The nanobody in this study covered a surface made of a helical stretch, neighboring β-strands and their connecting loops, with both hydrophobic and charged side chains exposed. That surface belonged to a DUF1330 domain-containing protein from Pseudomonadota, and the sequence used may be a single domain of it. All structures and outcomes here came from computation, and no affinity was measured.

Target sequence: MSAFVVALARIDINNRNLQTYIKKSEKLAEEYGGQYIIRGPSDTIIEGDYLIDRSLVVLEFTTLAKAESFFFSDSYQKEIKPLRAGTGIYDVAIYEAP

Starting nanobody (VHH): QVQLQESGGGLVQAGGSLRLSCAASGNISRINDVGWYRQAPGKERELVAGIIFKKYLYYADSVKGRFTISRDNAKNTVYLQMNSLKPEDTAVYYCAVSDELPFLFDLEGLYWGQGTQVTVSS

Modelled complex:
């Protein structure tokens, strides 16, 4: 079953560490077979305040195992994820499709 | 395929202004990122200004406050307004777009224009 790393984030795109994080995480995700389905700010806010000024990322993998292997890899956890520290507010989860 | 044509380059004195245009044709309805890059002789091509994830504006530190990127979707055109030009701004300027979801900070996977020369004299 397909699986998705989903993130909601409030970010400063002009932060140099964030720019490096984006480049490196994108390259690593591709190595694990990940495909970005949604990436960017909302086009229209319908209701509620939580989504205001937040970007959505939906990164698809062919299996839950691949999504978890990417996210919990040493490369992501030790080298890439720390680059986004202090660059924004992040809420992240992994979902498996039915 | 996307095809890009830059125009508006030329010779200008320091302190002057130029407006670069990048006309896009082909299947561009899915363009998320657009940017202007420059390459001076002997140097690597660098992102100067960009519209990232449809909405975020990026400017290199060397051009903040002087350059403005904008986009006219009705005309399929991206602009770079360059004010207070300095000799250090002399370069070939390229527009680039992405029709997939890579960032403009990775030069692979971009569609490139042919470039337009900007020369700023003292």

Residues are numbered sequentially along each chain, without an antibody numbering scheme. In the starting model, the binder's CDR2 lay over the target's Ile11, Ile13 and Arg39 to Pro41, while CDR3 reached from Tyr36 and Arg39 to the helix at Gln19 and Ile22. Each mutant was made from, and compared with, the best design so far, called the reference.

## Mutant 1: F103S

The binder's Phe103, in CDR3, rested against Ile22 of the target helix. Replacing it with serine was predicted to improve binding, and the mutant became the reference. Ser103 hydrogen-bonded to the target's Glu26 through both backbone and side chain, while the binder's Phe105 took over Ile22. A small hydroxyl group probably suited the carboxylate, and the hydrophobic contact was preserved by a neighbor.

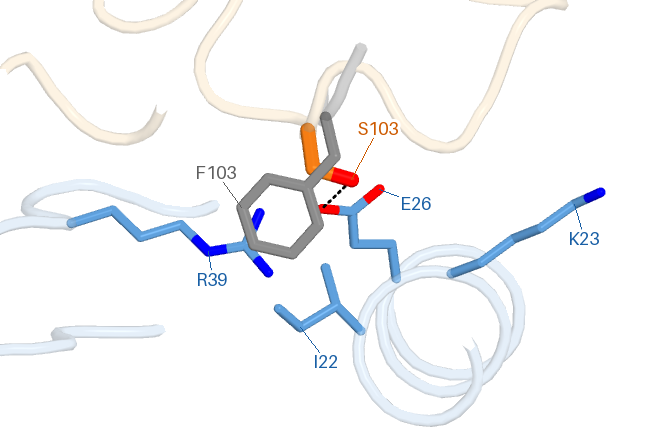
F103S with target residues Ile22, Lys23, Glu26 and Arg39, colored as in all close-ups: old side chain gray, new one orange, target blue. Each close-up shows one of several predicted models, with close polar atoms joined by dashes; a bond that most other predictions lack is treated as absent in the text.

## Mutant 2: K54R

Lys54 in CDR2 formed a salt bridge with the target's loop residue Asp43. Arginine in its place was predicted to be neutral and was not kept. It made the same bridge, so either positive side chain apparently served.

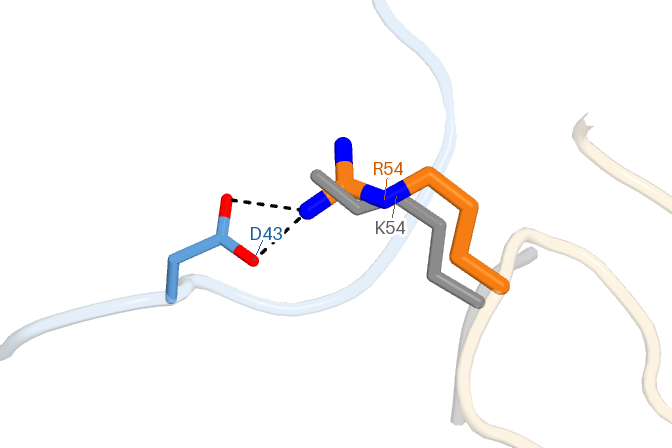
K54R beside the target's Asp43.

## Mutant 3: S103M

This replacement exchanged Ser103, the binder's hydrogen-bonding partner for target Glu26, for methionine. The mutant was predicted to bind more weakly and was dropped. Met103 found no lasting contact with the target. Like the original phenylalanine, it was bulky and lacked a hydroxyl, which supported the idea that a small polar residue fitted here.

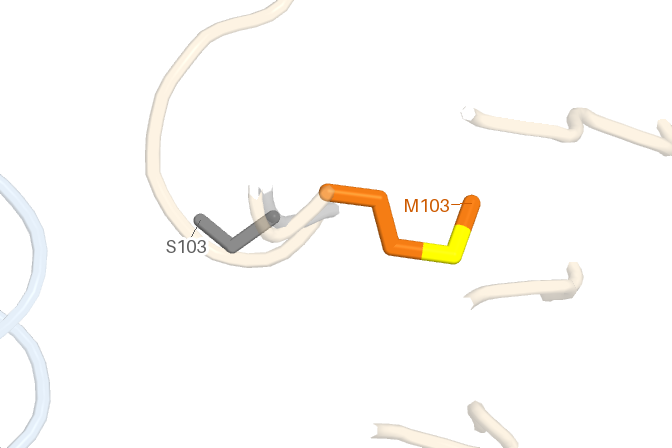
S103M, with the old binder laid onto the new pose and no target residue near enough to draw.

## Mutant 4: S98R+P102G

Both replacements lay in CDR3, where Ser98 had no steady contact with the target and Pro102 only grazed its Glu26. Together they were computed to be favorable, giving a new reference. Arg98 also stayed clear of the target, and Gly102 just brushed Glu26 and Arg39. The contacts did not explain the gain. Exchanging rigid proline for flexible glycine may have relaxed the loop, but neither replacement was tested alone.

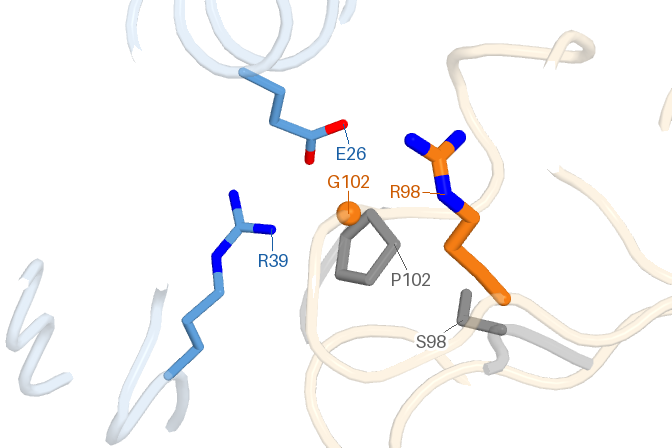
S98R+P102G with the target's Glu26 and Arg39.

## Mutant 5: I52T+D106P

Ile52 in CDR2 leaned on the target's Ile13, and Asp106 in CDR3 now lay against its Lys27, forming a salt bridge. The double replacement was predicted to be strongly deleterious and was discarded. The mutant could not be placed on the target with confidence, so its contacts were unknown. Threonine offers less hydrophobic surface, and proline removes a charge and restricts the backbone. Either could have been responsible.

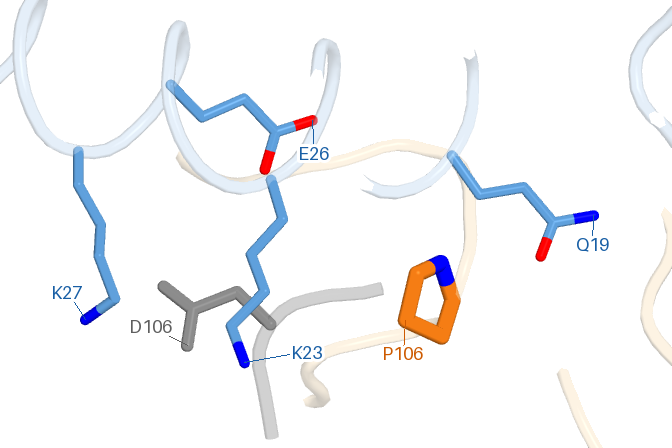
D106P laid onto the earlier design's pose, with the target's Gln19, Lys23, Glu26 and Lys27.

## Mutant 6: F105L

The ring of Phe105 in CDR3 spanned the target's Ile13, Gln19 and Ile22. Leucine was predicted to impair binding severely, so the phenylalanine stayed. Leu105 touched only Gln19. The binder's Leu57 gained a backbone hydrogen bond to target Asn14, but its Lys55 lost a salt bridge to Asp43 and its Ser103 lost the side-chain bond to Glu26. Leucine was probably too small to bridge the target's isoleucines, and the disturbance seemed to spread.

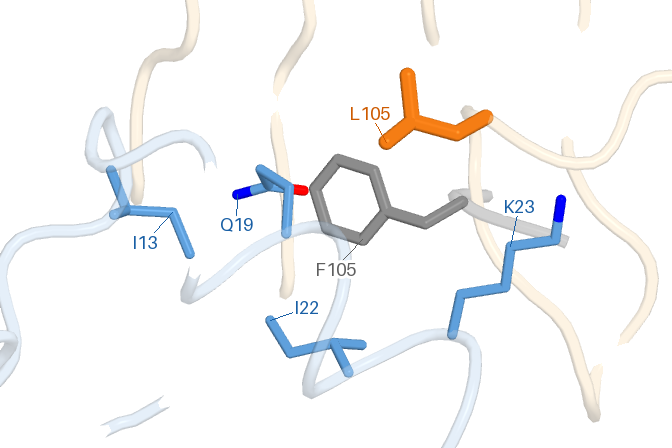
F105L among the target's Ile13, Gln19, Ile22 and Lys23.

## Mutant 7: Y58E

Tyr58 in CDR2 lay against Gln19 of the target helix. A glutamate here was computed to be highly unfavorable and was rejected. Glu58 hydrogen-bonded to Gln19, and the binder's Asn32 gained a bond to the backbone of target Arg39. However, the binder's Lys55 lost its links to target Ser42 and Asp43, and its Tyr56 came off Pro41. The broad tyrosine ring may have helped seat CDR2 in a way that a polar contact could not.

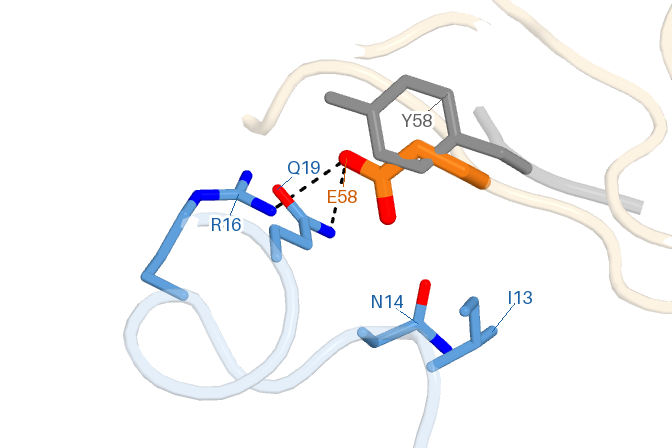
Y58E with the target's Ile13, Asn14, Arg16 and Gln19.

## Mutant 8: E100D

Glu100 in CDR3 made only glancing contact with the target's Tyr36. Shortening it to aspartate was predicted to be beneficial, and this mutant took over as the reference. Asp100 had no steady target contact. In CDR2, the salt bridge to target Asp43 passed from Lys55 to Lys54, and Lys55 lost its bond to the Ser42 backbone. These changes offered no clear reason for the gain, which may have been indirect.

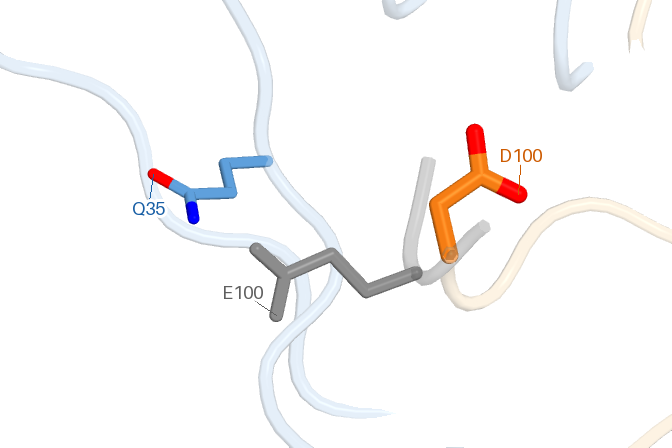
E100D near the target's Gln35.

## Mutant 9: F53I+S103E

Phe53 in CDR2 contacted the target's Ile22 and Arg39, while Ser103 in CDR3 was bonded to its Glu26. With both replaced, the nanobody was predicted to bind far more weakly, and the reference stood. The pose shifted. Ile53 still reached Ile22 and Arg39, but Glu103 now met the target's Thr20. The binder's Asp33 gained a salt bridge to target Lys23, while its Tyr58 left Gln19 and its Leu101 left Tyr36. Repulsion between Glu103 and Glu26 was a plausible cause, though the missing ring at position 53 could also have contributed.

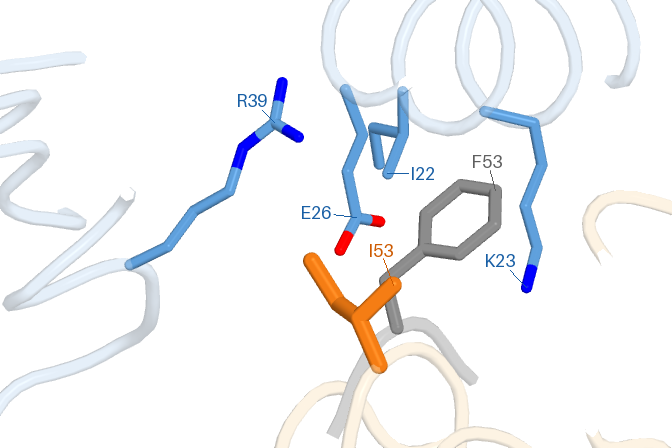
F53I, with the old binder laid onto the new pose, beside the target's Ile22, Lys23, Glu26 and Arg39.

## Mutant 10: D99N

Asp99 in CDR3 had no persistent contact with the target. Its replacement by asparagine was predicted to leave binding essentially unchanged and was not carried forward. Asn99 likewise stayed off the target, suggesting that this charge mattered little.

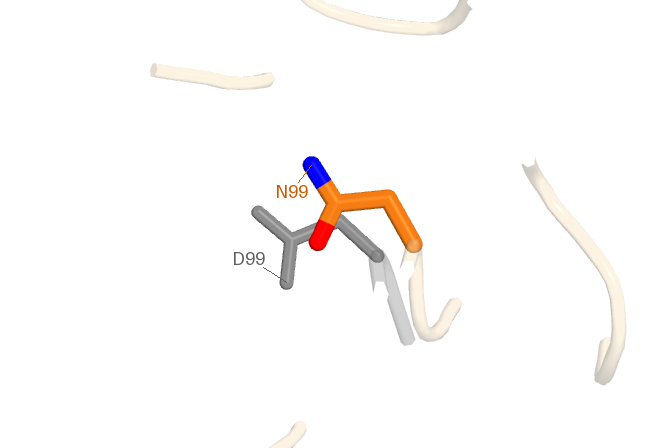
D99N, with no target residue close enough to be shown.

## Mutant 11: D33S+G102I

Asp33 in CDR1 held no steady contact, and Gly102 in CDR3 merely skimmed the target's Glu26 and Arg39. The pair of replacements was predicted to improve binding and entered the reference. Ser33 remained off the target, whereas Ile102 settled against Glu26 and Tyr36.

Elsewhere, the binder's Tyr59 gained a backbone hydrogen bond to target Asn14, and its framework Asp61 regained a salt bridge to Arg16 seen at the start. Its Asp106 was no longer near the like-charged Glu26, and its Phe53 left Ile22. Filling the space between helix and strand with a hydrophobic side chain was a plausible benefit, but its share could not be separated from that of D33S.

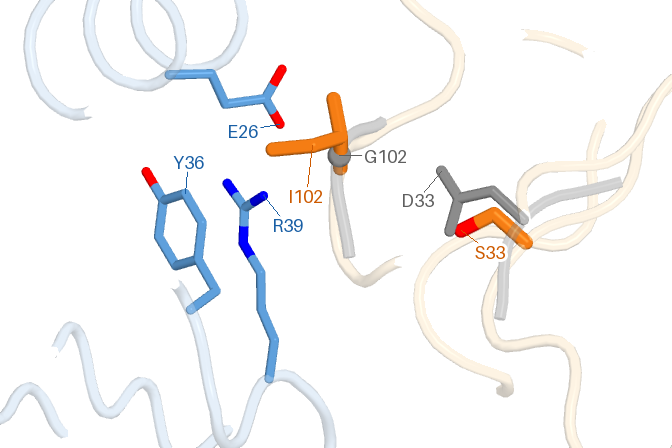
D33S+G102I with the target's Glu26, Tyr36 and Arg39.

## Mutant 12: Y58R

The binder's Tyr58, still resting on target Gln19, was changed to arginine. This was computed to be unfavorable, and tyrosine was retained. Arg58 only brushed Ile13, Asn14 and Gln19. Since neither charge had matched tyrosine, the site probably preferred a flat, uncharged ring.

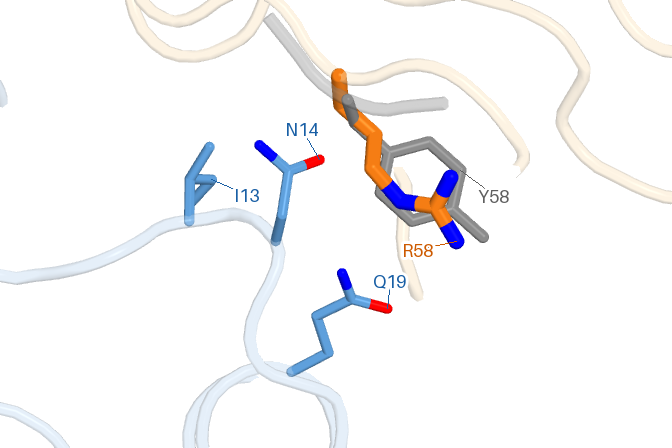
Y58R with the target's Ile13, Asn14 and Gln19.

## Mutant 13: I52M+K54Y

In the reference, CDR2 residues Ile52 and Lys54 were only lightly in touch with the target's Ile13 and Asp43, respectively. The combination was predicted to impair binding and was set aside. Met52 pressed on Ile13, but Tyr54 found no steady partner. The binder's Phe105 exchanged Ile13 for the target's Lys23, and its Asp106 again approached Glu26. Methionine may have crowded Phe105 away, or the lost positive charge near Asp43 may have mattered.

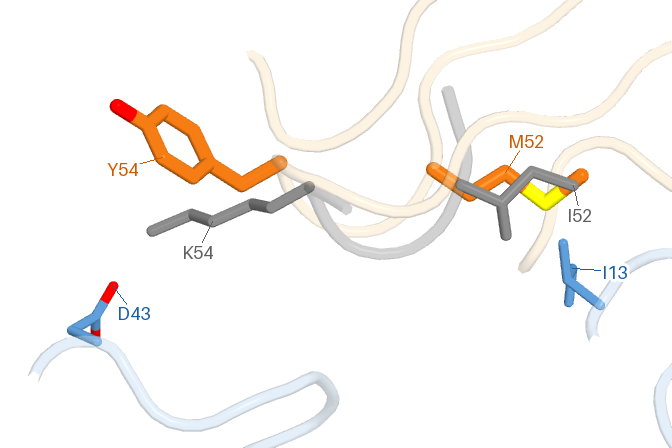
I52M+K54Y with the target's Ile13 and Asp43.

## Mutant 14: Y56F+D106F

Tyr56 in CDR2 covered the target's Ile11 and Ile13 and hydrogen-bonded to its Ser55, while Asp106 in CDR3 paired with its Lys27. Phenylalanine at both positions was predicted to be neutral and was not adopted. Phe56 lay against Ile11, Ile13, Pro41 and Ser55, and Phe106 lay along Lys27. Nonpolar contact apparently compensated for the lost polar bonds, although opposite effects of the two replacements might have cancelled.

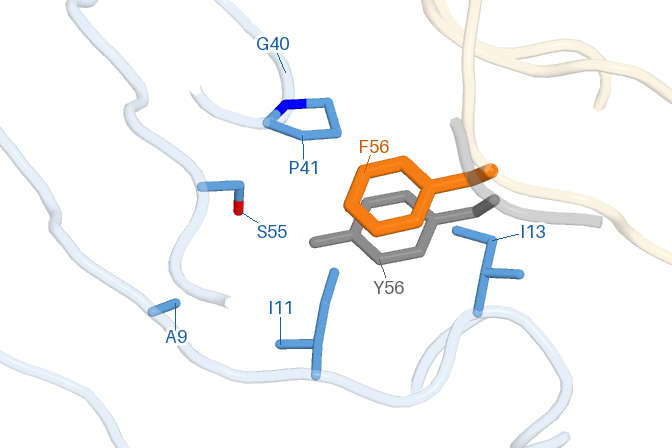
Y56F among the target's Ala9, Ile11, Ile13, Gly40, Pro41 and Ser55.

## Mutant 15: F53L

The binder's Phe53 rested on Arg39 of the target strand. The leucine mutant was predicted to bind much more weakly and was not kept. Leu53 still touched Arg39, but the binder's Leu101 lost target Ile37 and Ile38, and its Tyr58 moved from Gln19 to Asn14. New contacts of the binder's Leu101 with Glu26 and Ile102 with Ile22 did not compensate. An aromatic ring can stack on arginine and may also have supported the neighboring loop, a reading consistent with the earlier mutant containing F53I.

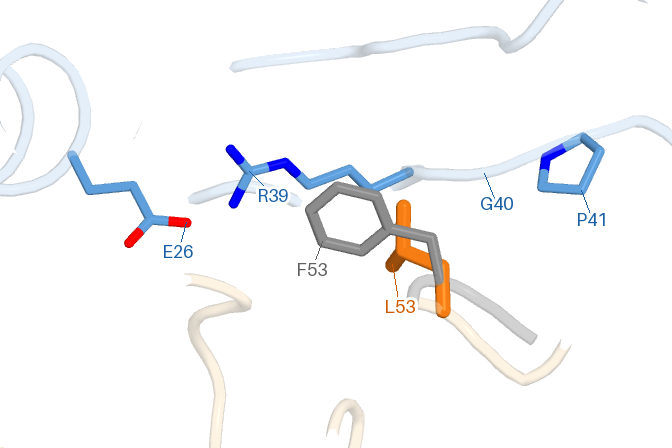
F53L with the target's Glu26, Arg39, Gly40 and Pro41.

## Mutant 16: I102L

Ile102 in CDR3 sat against the target's Glu26 and Tyr36. Leucine was predicted to make no appreciable difference, so the reference remained. Leu102 made the same contacts, suggesting that the position of the side-chain branch was unimportant.

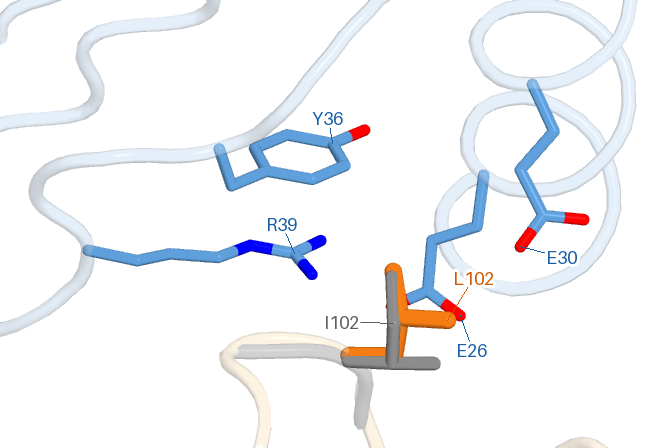
I102L with the target's Glu26, Glu30, Tyr36 and Arg39.

## The resulting design

The best design was mutant 11, which differed from the start by D33S+S98R+E100D+P102I+F103S. It was predicted to bind far more tightly than the starting nanobody, with moderate confidence in the modelled interface.

Final sequence: QVQLQESGGGLVQAGGSLRLSCAASGNISRINSVGWYRQAPGKERELVAGIIFKKYLYYADSVKGRFTISRDNAKNTVYLQMNSLKPEDTAVYYCAVRDDLISLFDLEGLYWGQGTQVTVSS

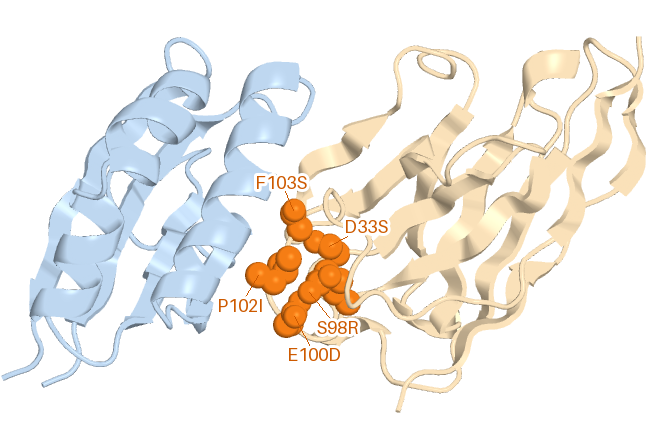
The final complex, with the target pale blue, the binder pale orange and the side chains that differ from the start as orange spheres.

## What this target wanted from a binder

The predictions favored aromatic rings at three binder positions: Phe53 on target Arg39, Tyr58 on Gln19, and Phe105 across Ile13, Gln19 and Ile22. Opposite Glu26, they favored a small hydrogen-bonding residue, Ser103. Next to it, isoleucine and leucine served equally well at position 102 against Glu26 and Tyr36.

Other binder contacts were present in the final model but were not tested singly. Leu101 lay along the target strand from Tyr36 to Arg39, Tyr56 covered Ile11 and Ile13, Lys55 rested on Pro41, and the backbones of Leu57 and Tyr59 bonded to Asn14. Acidic residues met the target's basic ones, Asp61 with Arg16 and both Asp106 and Glu108 with Lys27.

The predictions argued against leucine at binder positions 53 or 105, a charged residue at 58, and a bulky hydrophobic one at 103. Glutamate at 103, proline at 106, threonine or methionine at 52, and tyrosine at 54 also called for caution, though each appeared only within an unfavorable pair of replacements.